Our target is a DUF6968 family protein from Nocardia xishanensis.

Its sequence: MSAIPGGVIASKGVAGDGREMFIEVDRPAEVDGGARCGFRIDGRGEWSVPGVDGLAALYAALLRVGELLAQAKAAAGHIRFAGPAERGVPMSAVEEAVIGVDGIVAGRAFEFDGREHTVWIGRPFAHENGSIMLCPFVVDDREQAVASGWDGIGALLTALRMISAWLCLPEDWPLTCPPLRADTTST

The starting binder: DDEELLFEFFGTSFKSAEKRSSDLEEELEKIFEKLLKTFKKTGDFDLVQEISFKELRKLFKKKKK

Folding the sequences together gives this model.
């Protein structure tokens, strides 16, 4: 077992009824037969979500976070993503998220509709003005862009949805179109 | 202020994408204008964001040909 420096790739402060919940999502880790992505919600618990690879595990973890936030909203009232008028200050996490520009958080080589694709997403980082988070991504090794979010979790989700739109992938990608194995043995 | 944040949110991402192809600039600007109008009318960011993904998907589907 090796710890990746920082470990946390995205975080989110959620304000509700005078109290904050702090969510941290860890870098996906490869395990035998796939990957796992951990996250924690301060005062609530820790989770580890499996996937066929890091991208799937990450996405599944982000979906689980969304489900838990929705449950908390139903129980305690409105859960607010930072809207245009409110920008939570998980600023300690913002500085940690900037490091993500230096590396791949998750990626996949896969086939869809008879074509091979390669995608990767990087660690979210803060926009210079500090109002949004940006998540870099690359499609097919040449088409690079950034996705925006009010926080790193949102930026990661936006990146995945932009990739899906870009390549016209199924709505449940990346839970589908699994990674290719080494297939260089063609004859 | 809200308009400025919306421009920063979607504009930054769209600008990064349009560098891949100059023929995308006009189409992405049209999408942005639609998002801005929708937000001014509804104040609903979640709706605006969902529309953005639908519009991007339509755009890239056309470019696939």
């Amino acid at each position: 077992m090796s710890a990746i420096p920082g470990g946390v790739i995205a975080s989110k402060g959620v304000a509700g009824d005078g109290r904050e919940m702090f969510i941290e999502v860890d870098r996906p880790a490869e395990v035998d037969g796939g990957a796992r992505c951990g996250f924690r919600i301060d005062g609530r618990g820790e989770w580890s979500v499996p996937g066929v690879d890091g991208l799937a595990a990450l996405y599944a973890a982000l979906l689980r976070v969304g489900e838990l936030l929705a449950q908390a909203k139903a129980a305690a009232g409105h859960i607010r993503f930072a809207g245009p008028a409110e920008r939570g200050v998980p600023m300690s996490a913002v500085e940690e998220a900037v490091i993500g520009v230096d590396g791949i958080v998750a990626g996949r080589a896969f086939e869809f509709d008879g074509r091979e694709h390669t995608v990767w997403i990087g660690r979210p980082f803060a926009h210079e003005n500090g109002s949004i988070m940006l998540c870099p991504f690359v499609v097919d090794d040449r088409e690079q862009a950034v996705a925006s979010g009010w926080d790193g979790i949102g930026a990661l989700l936006t990146a995945l949805r932009m990739i899906s739109a870009w390549l016209c992938l199924p709505e449940d990608w990346p839970l589908t179109c699994p990674p290719l194995r080494a297939d260089t043995t063609s004859t | 202020d809200d308009e400025e944040l919306l421009f920063e949110f979607f504009g930054t991402s769209f600008k990064s994408a349009e560098k891949r192809s100059s023929d995308l600039e006009e189409e992405l600007e049209k999408i942005f204008e639609k998002l801005l109008k929708t937000f001014k009318k509804t104040g609903d960011f979640d709706l605006v964001q969902e529309i953005s993904f639908k519009e991007l998907r339509k755009l890239f589907k056309k470019k696939k040909k």

Every structure and effect here is computed rather than measured, and comes from comparing predicted interfaces.

The first variant changes the binder's glutamate 8 to phenylalanine and phenylalanine 60 to leucine. Glu8 hydrogen-bonds to the target's His127 and Ser131 and touches Ile132, while Phe60 rests on the target's Ala165 and Trp166. With these swaps in place, the target is predicted to be engaged far worse than by the starting design, which remains our incumbent, the best so far. No reliable bound structure emerges. Losing the glutamate's hydrogen bonds may matter, but we can't separate the two swaps.

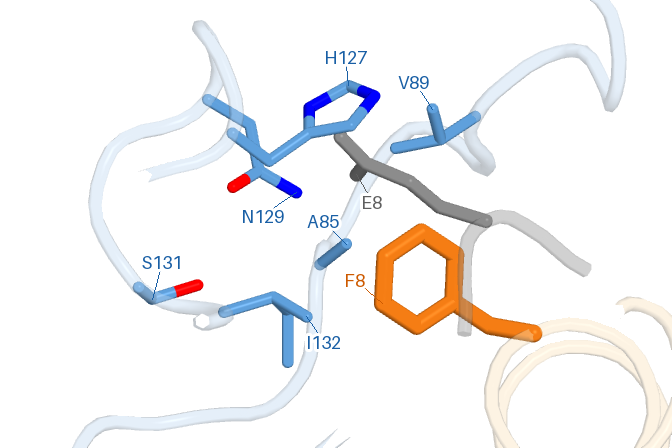
Glutamate 8 to phenylalanine near the target's His127, Ser131 and Ile132, with the old side chain gray, the new one orange and target residues blue. Each close-up shows one of several predicted models, with close polar atoms joined by dashes; the text follows the consensus of the predictions, so the two can differ.

Next come arginine 20 to phenylalanine in the binder's first helix and glutamine 49 to tyrosine in its third. Arg20 forms a salt bridge with the target's Glu143 and leans on Trp166; Gln49 hydrogen-bonds to the target's Thr158. The prediction marks this pair as affinity-enhancing, and it becomes the incumbent. Phe20 settles against the target's Val139, Arg142 and Trp166, and Tyr49 bonds to both the side chain and backbone of target Thr158. Burying a ring may repay the lost salt bridge, though either swap could drive the gain.

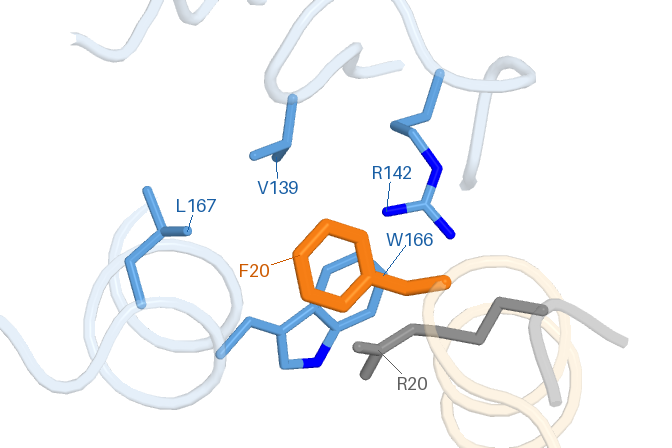
Arginine 20 to phenylalanine among the target's Val139, Arg142 and Trp166, with the old binder laid onto the new pose.

Now take phenylalanine 9 to tyrosine and serine 16 to asparagine, both in the first helix. Phe9 lies along the target's Ser148, Gly149 and Trp150. Ser16 touches the target's Ala145 and Trp166 and bonds to the backbone of Val146. For this binder, the pair is expected to hinder binding severely. Tyr9 adds hydrogen bonds, including one to target Thr158, while Asn16 loses the backbone bond and the tryptophan contact. Perhaps neither site welcomes a larger polar group.

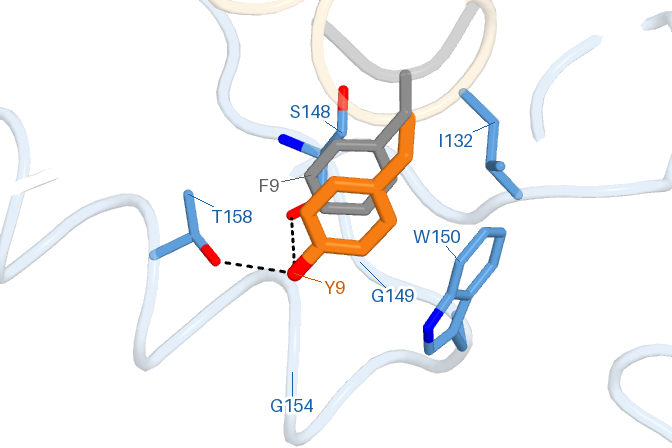
Phenylalanine 9 to tyrosine beside the target's Ser148, Trp150 and Thr158.

Consider alanine 17 to aspartate with arginine 57 to methionine. Ala17 touches the target's Trp166. Arg57, in the third helix, lies against the target's Ala165 and hydrogen-bonds to Ser164 and the backbone of Leu169. Should these swaps be adopted, the target is predicted to be held much more weakly. There is no trustworthy pose to inspect, but methionine cannot donate arginine's hydrogen bonds, and a negative charge against tryptophan may be costly.

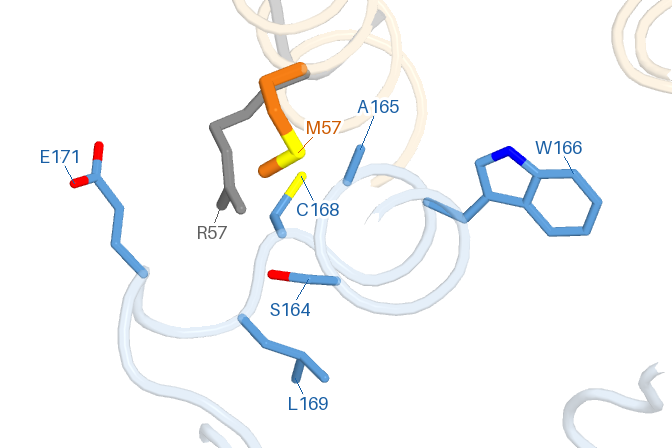
Arginine 57 to methionine, laid onto the earlier pose near the target's Ser164, Ala165 and Leu169.

Here, phenylalanine 9 to tyrosine comes with lysine 63 to asparagine. Phe9 covers the target's Ser148 to Trp150, whereas Lys63 makes no lasting contact. With both in place, modelled engagement is far poorer than the incumbent's. Tyr9 keeps the same neighbors, and Asn63 stays uninvolved. Suspicion falls on the added hydroxyl, since it sits at the interface, but the contacts don't explain the drop.

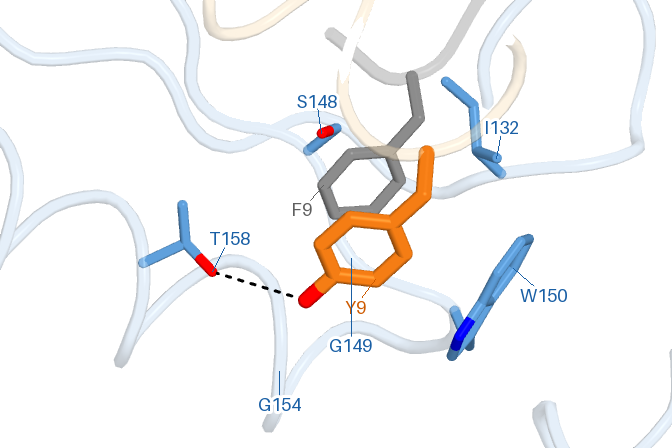
Phenylalanine 9 to tyrosine against the target's Ser148, Gly149 and Trp150.

The next variant combines threonine 12 to isoleucine with serine 16 to asparagine. Thr12 only grazes the target's Ile132, Leu134, Val146 and Ser148, and Ser16 contacts the target's Ala145, Val146 and Trp166. The computed verdict is strongly affinity-reducing. Ile12 fits against the three nonpolar members of its patch. Asn16 keeps the backbone bond this time but again leaves the tryptophan, and the binder's Ser13 loses contacts. Asparagine has now appeared in two large losses, suggesting that position 16 needs something small.

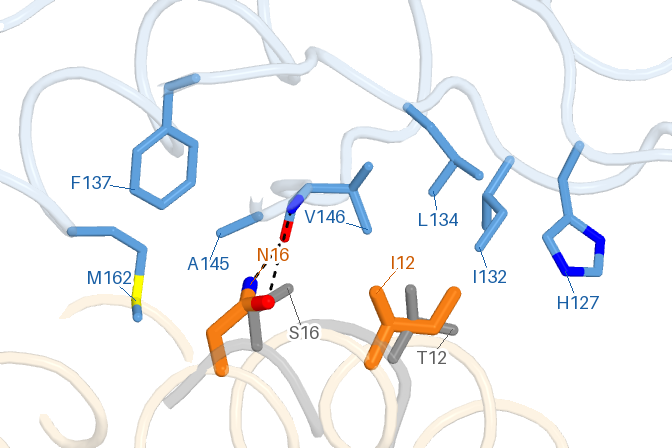
Threonine 12 to isoleucine and serine 16 to asparagine by the target's Ile132, Leu134, Ala145 and Val146.

We turn to phenylalanine 9 to histidine and arginine 57 to tryptophan. Phe9 meets the target around Trp150, and Arg57 bonds to the target's Ser164 and Leu169. In this binder, the swaps greatly hinder predicted binding. The variant can't be placed with confidence, so I can only infer that a more polar ring at 9, a bulky neutral one at 57, or both, fit badly.

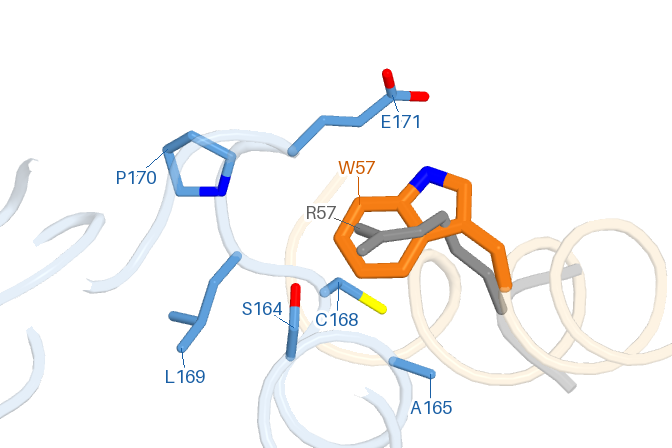
Arginine 57 to tryptophan, laid onto the earlier pose beside the target's Ser164, Leu169 and Glu171.

What about alanine 17 to serine and arginine 57 to lysine? Ala17 sits on target Trp166, and Arg57 reaches the target's Ser164, Ala165 and Leu169. Adopt these, and the expected hold on the target is weaker. Ser17 merely brushes the tryptophan. Lys57 keeps the bond to target Leu169 but loses the one to Ser164, and the binder's Phe20 sheds contacts too. Charge alone may not replace arginine's branched set of hydrogen-bond donors.

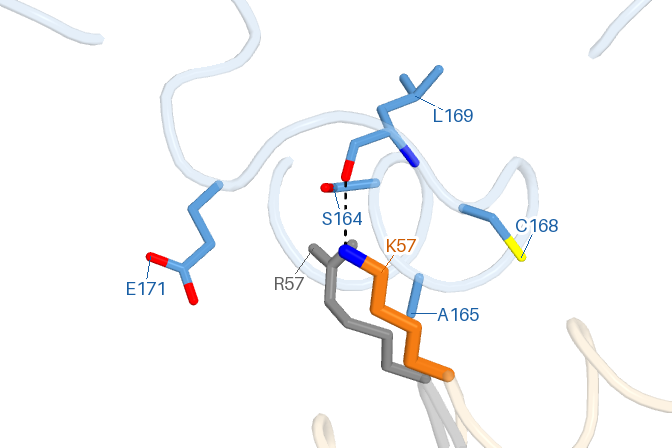
Arginine 57 to lysine near the target's Ser164, Cys168 and Leu169.

Now pair threonine 12 to isoleucine with serine 13 to isoleucine. Thr12 skims the patch around target Leu134, while Ser13 hydrogen-bonds to the target's Ser148 and touches Met162. With the isoleucines in place, the target is predicted to be engaged better than by the incumbent, so both carry forward. Ile12 presses into the target's Ile132, Leu134, Val146 and Ser148, and Ile13 meets the target's Thr158 and Met162. Covering nonpolar surface apparently outweighs the serine's lost bonds. This also points toward Asn16 as the trouble when Ile12 appeared earlier.

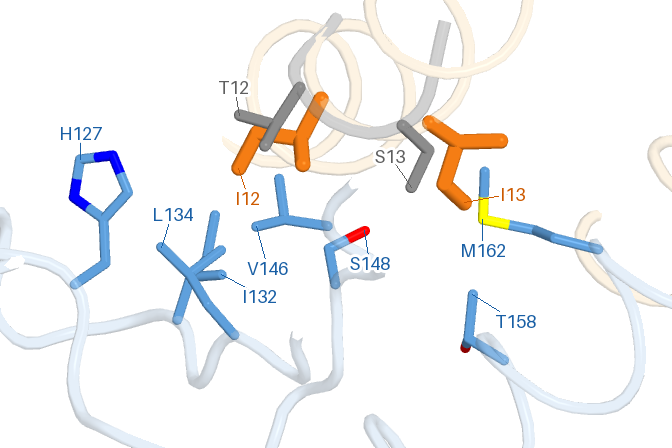
Threonine 12 and serine 13, each to isoleucine, with the target's Ile132, Leu134, Val146, Thr158 and Met162.

On that incumbent come phenylalanine 20 to lysine and phenylalanine 60 to leucine. Phe20 contacts the target's Arg142 and Trp166, and Phe60 the target's Ala165 and Trp166. The prediction labels this variant affinity-reducing. Leu60 retains both partners, but Lys20 keeps only the tryptophan, and the binder's Lys19 loses a salt bridge to target Glu143. A positive charge in place of a ring beside the target's arginine is a plausible cause.

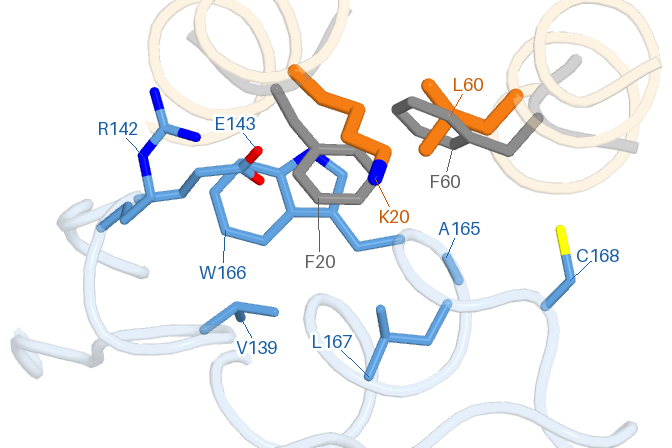
Phenylalanine 20 to lysine and phenylalanine 60 to leucine around the target's Arg142, Ala165 and Trp166.

Next are leucine 6 to valine and alanine 17 to serine. Leu6 has no consistent partner, and Ala17 now hardly reaches the target's Met162 and Trp166. For this binder, the pair is predicted to help binding, and it becomes the incumbent. Val6 and its neighbor Leu5 both meet target Trp150, while Ser17 touches and hydrogen-bonds to target Trp166. The gain may come from either tryptophan. Notice that the same serine made no such bond earlier, so its value probably depends on its surroundings.

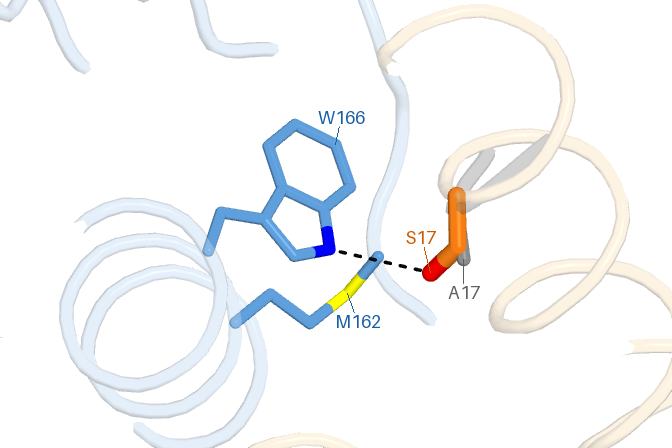
Alanine 17 to serine beside the target's Met162 and Trp166.

Over in the third helix, take phenylalanine 45 to tryptophan and glutamate 50 to leucine. Phe45 rests on target Trp150, and Glu50 forms a salt bridge with target Arg161. Should both be adopted, the modelled grip becomes far weaker. Trp45 keeps its partner, but Leu50 finds none, and the binder's Leu5 and Glu8 lose contacts as well. The broken salt bridge is the likeliest explanation, although the larger ring could contribute.

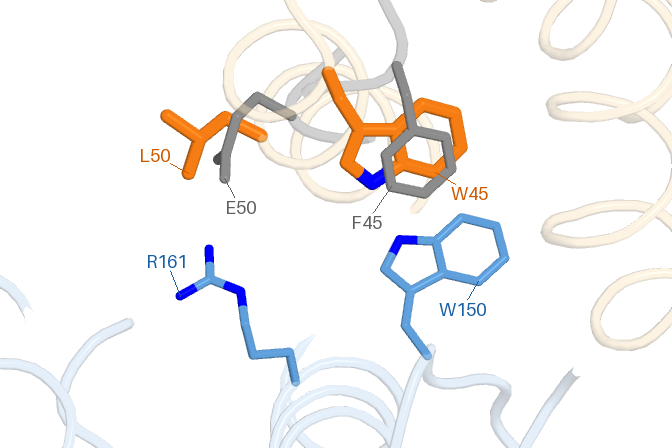
Phenylalanine 45 to tryptophan and glutamate 50 to leucine with the target's Trp150 and Arg161.

Another variant joins glutamate 8 to isoleucine with phenylalanine 9 to tyrosine. Glu8 bonds to the target's His127 and touches Ile132, and Phe9 still covers the target's Ser148 to Trp150. With these in place, predicted engagement falls far below the incumbent's. The binder shifts: Ile8 lands on target Phe81, Tyr9 scarcely reaches target Ser148, and Ile12 leaves the target's Ile132 and Leu134. The original pair seems to help hold the first helix in position.

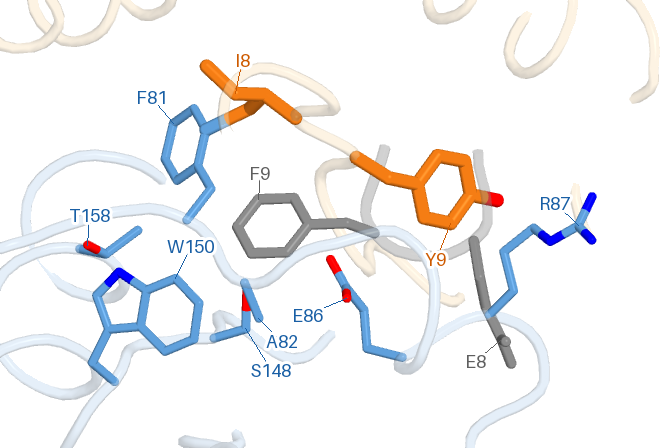
Glutamate 8 to isoleucine and phenylalanine 9 to tyrosine with the target's Phe81, Ser148 and Trp150.

Now consider phenylalanine 20 to isoleucine and arginine 57 to lysine. Phe20 nestles among the target's Val139, Arg142 and Trp166, and Arg57 by now adds a salt bridge with target Glu171 to its hydrogen bonds. The computed annotation is sharply affinity-reducing. No dependable complex appears. Both positions featured in earlier losses, which suggests that similar greasiness or charge is not enough without the shape.

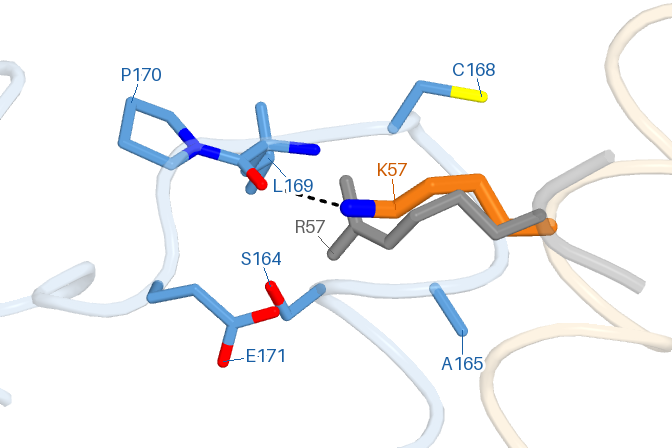
Arginine 57 to lysine by the target's Ser164, Leu169 and Glu171.

Then there is phenylalanine 20 to methionine with tyrosine 49 to lysine. Phe20 occupies the same site, while Tyr49 bonds to the target's Thr158 and lies against Arg161. For this binder, the combination is expected to hinder binding greatly. Its placement is again too uncertain to read. Lysine may be repelled by the target's Arg161, and flexible methionine may stand in poorly for a flat ring.

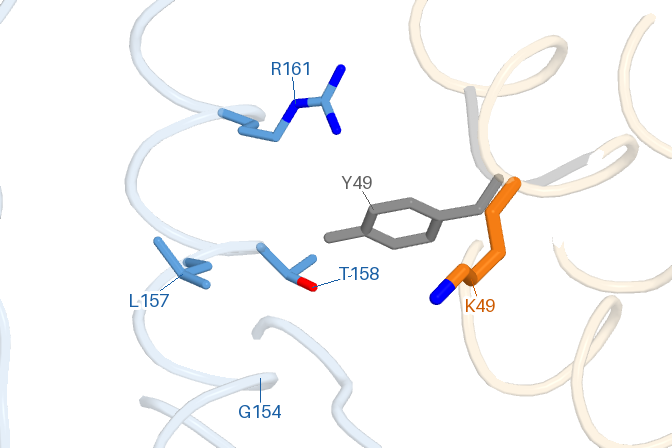
Tyrosine 49 to lysine, laid onto the earlier pose near the target's Thr158 and Arg161.

The best design overall carries Val6, Ile12, Ile13, Ser17, Phe20 and Tyr49. Its interface is confidently modelled, and it is predicted to bind far better than the start.

Its sequence: DDEELVFEFFGIIFKSSEKFSSDLEEELEKIFEKLLKTFKKTGDFDLVYEISFKELRKLFKKKKK

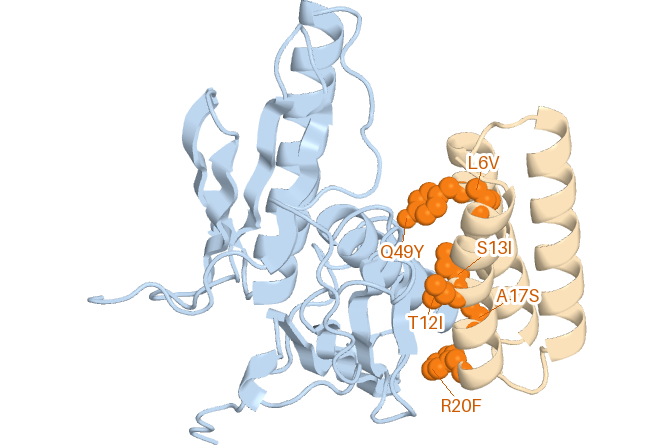
The whole final complex, with the target pale blue, the binder pale orange and side chains that differ from the start as orange spheres.

So what does this target want? Along the binder's first helix, the predictions favor nonpolar coverage: Val6 and Phe9 at target Trp150, Ile12 and Ile13 over the target's Leu134, Val146 and Met162, and Phe20 between the target's Val139 and Trp166. Among these belong hydrogen-bonding side chains, with Glu8 facing target His127 and small serines at 16 and 17. On the third helix, they favor Tyr49 at target Thr158, acidic Glu50 opposite target Arg161, Arg57 reaching the target's Ser164, Leu169 and Glu171, and phenylalanines kept at 45 and 60.

They disfavor polar rings at binder position 9, asparagine at 16, aspartate at 17, lysine at 49, nonpolar replacements for the glutamates at 8 and 50, and giving up the ring at 20 or the arginine at 57. Because the swaps all came in pairs, each of these single-position preferences remains an inference.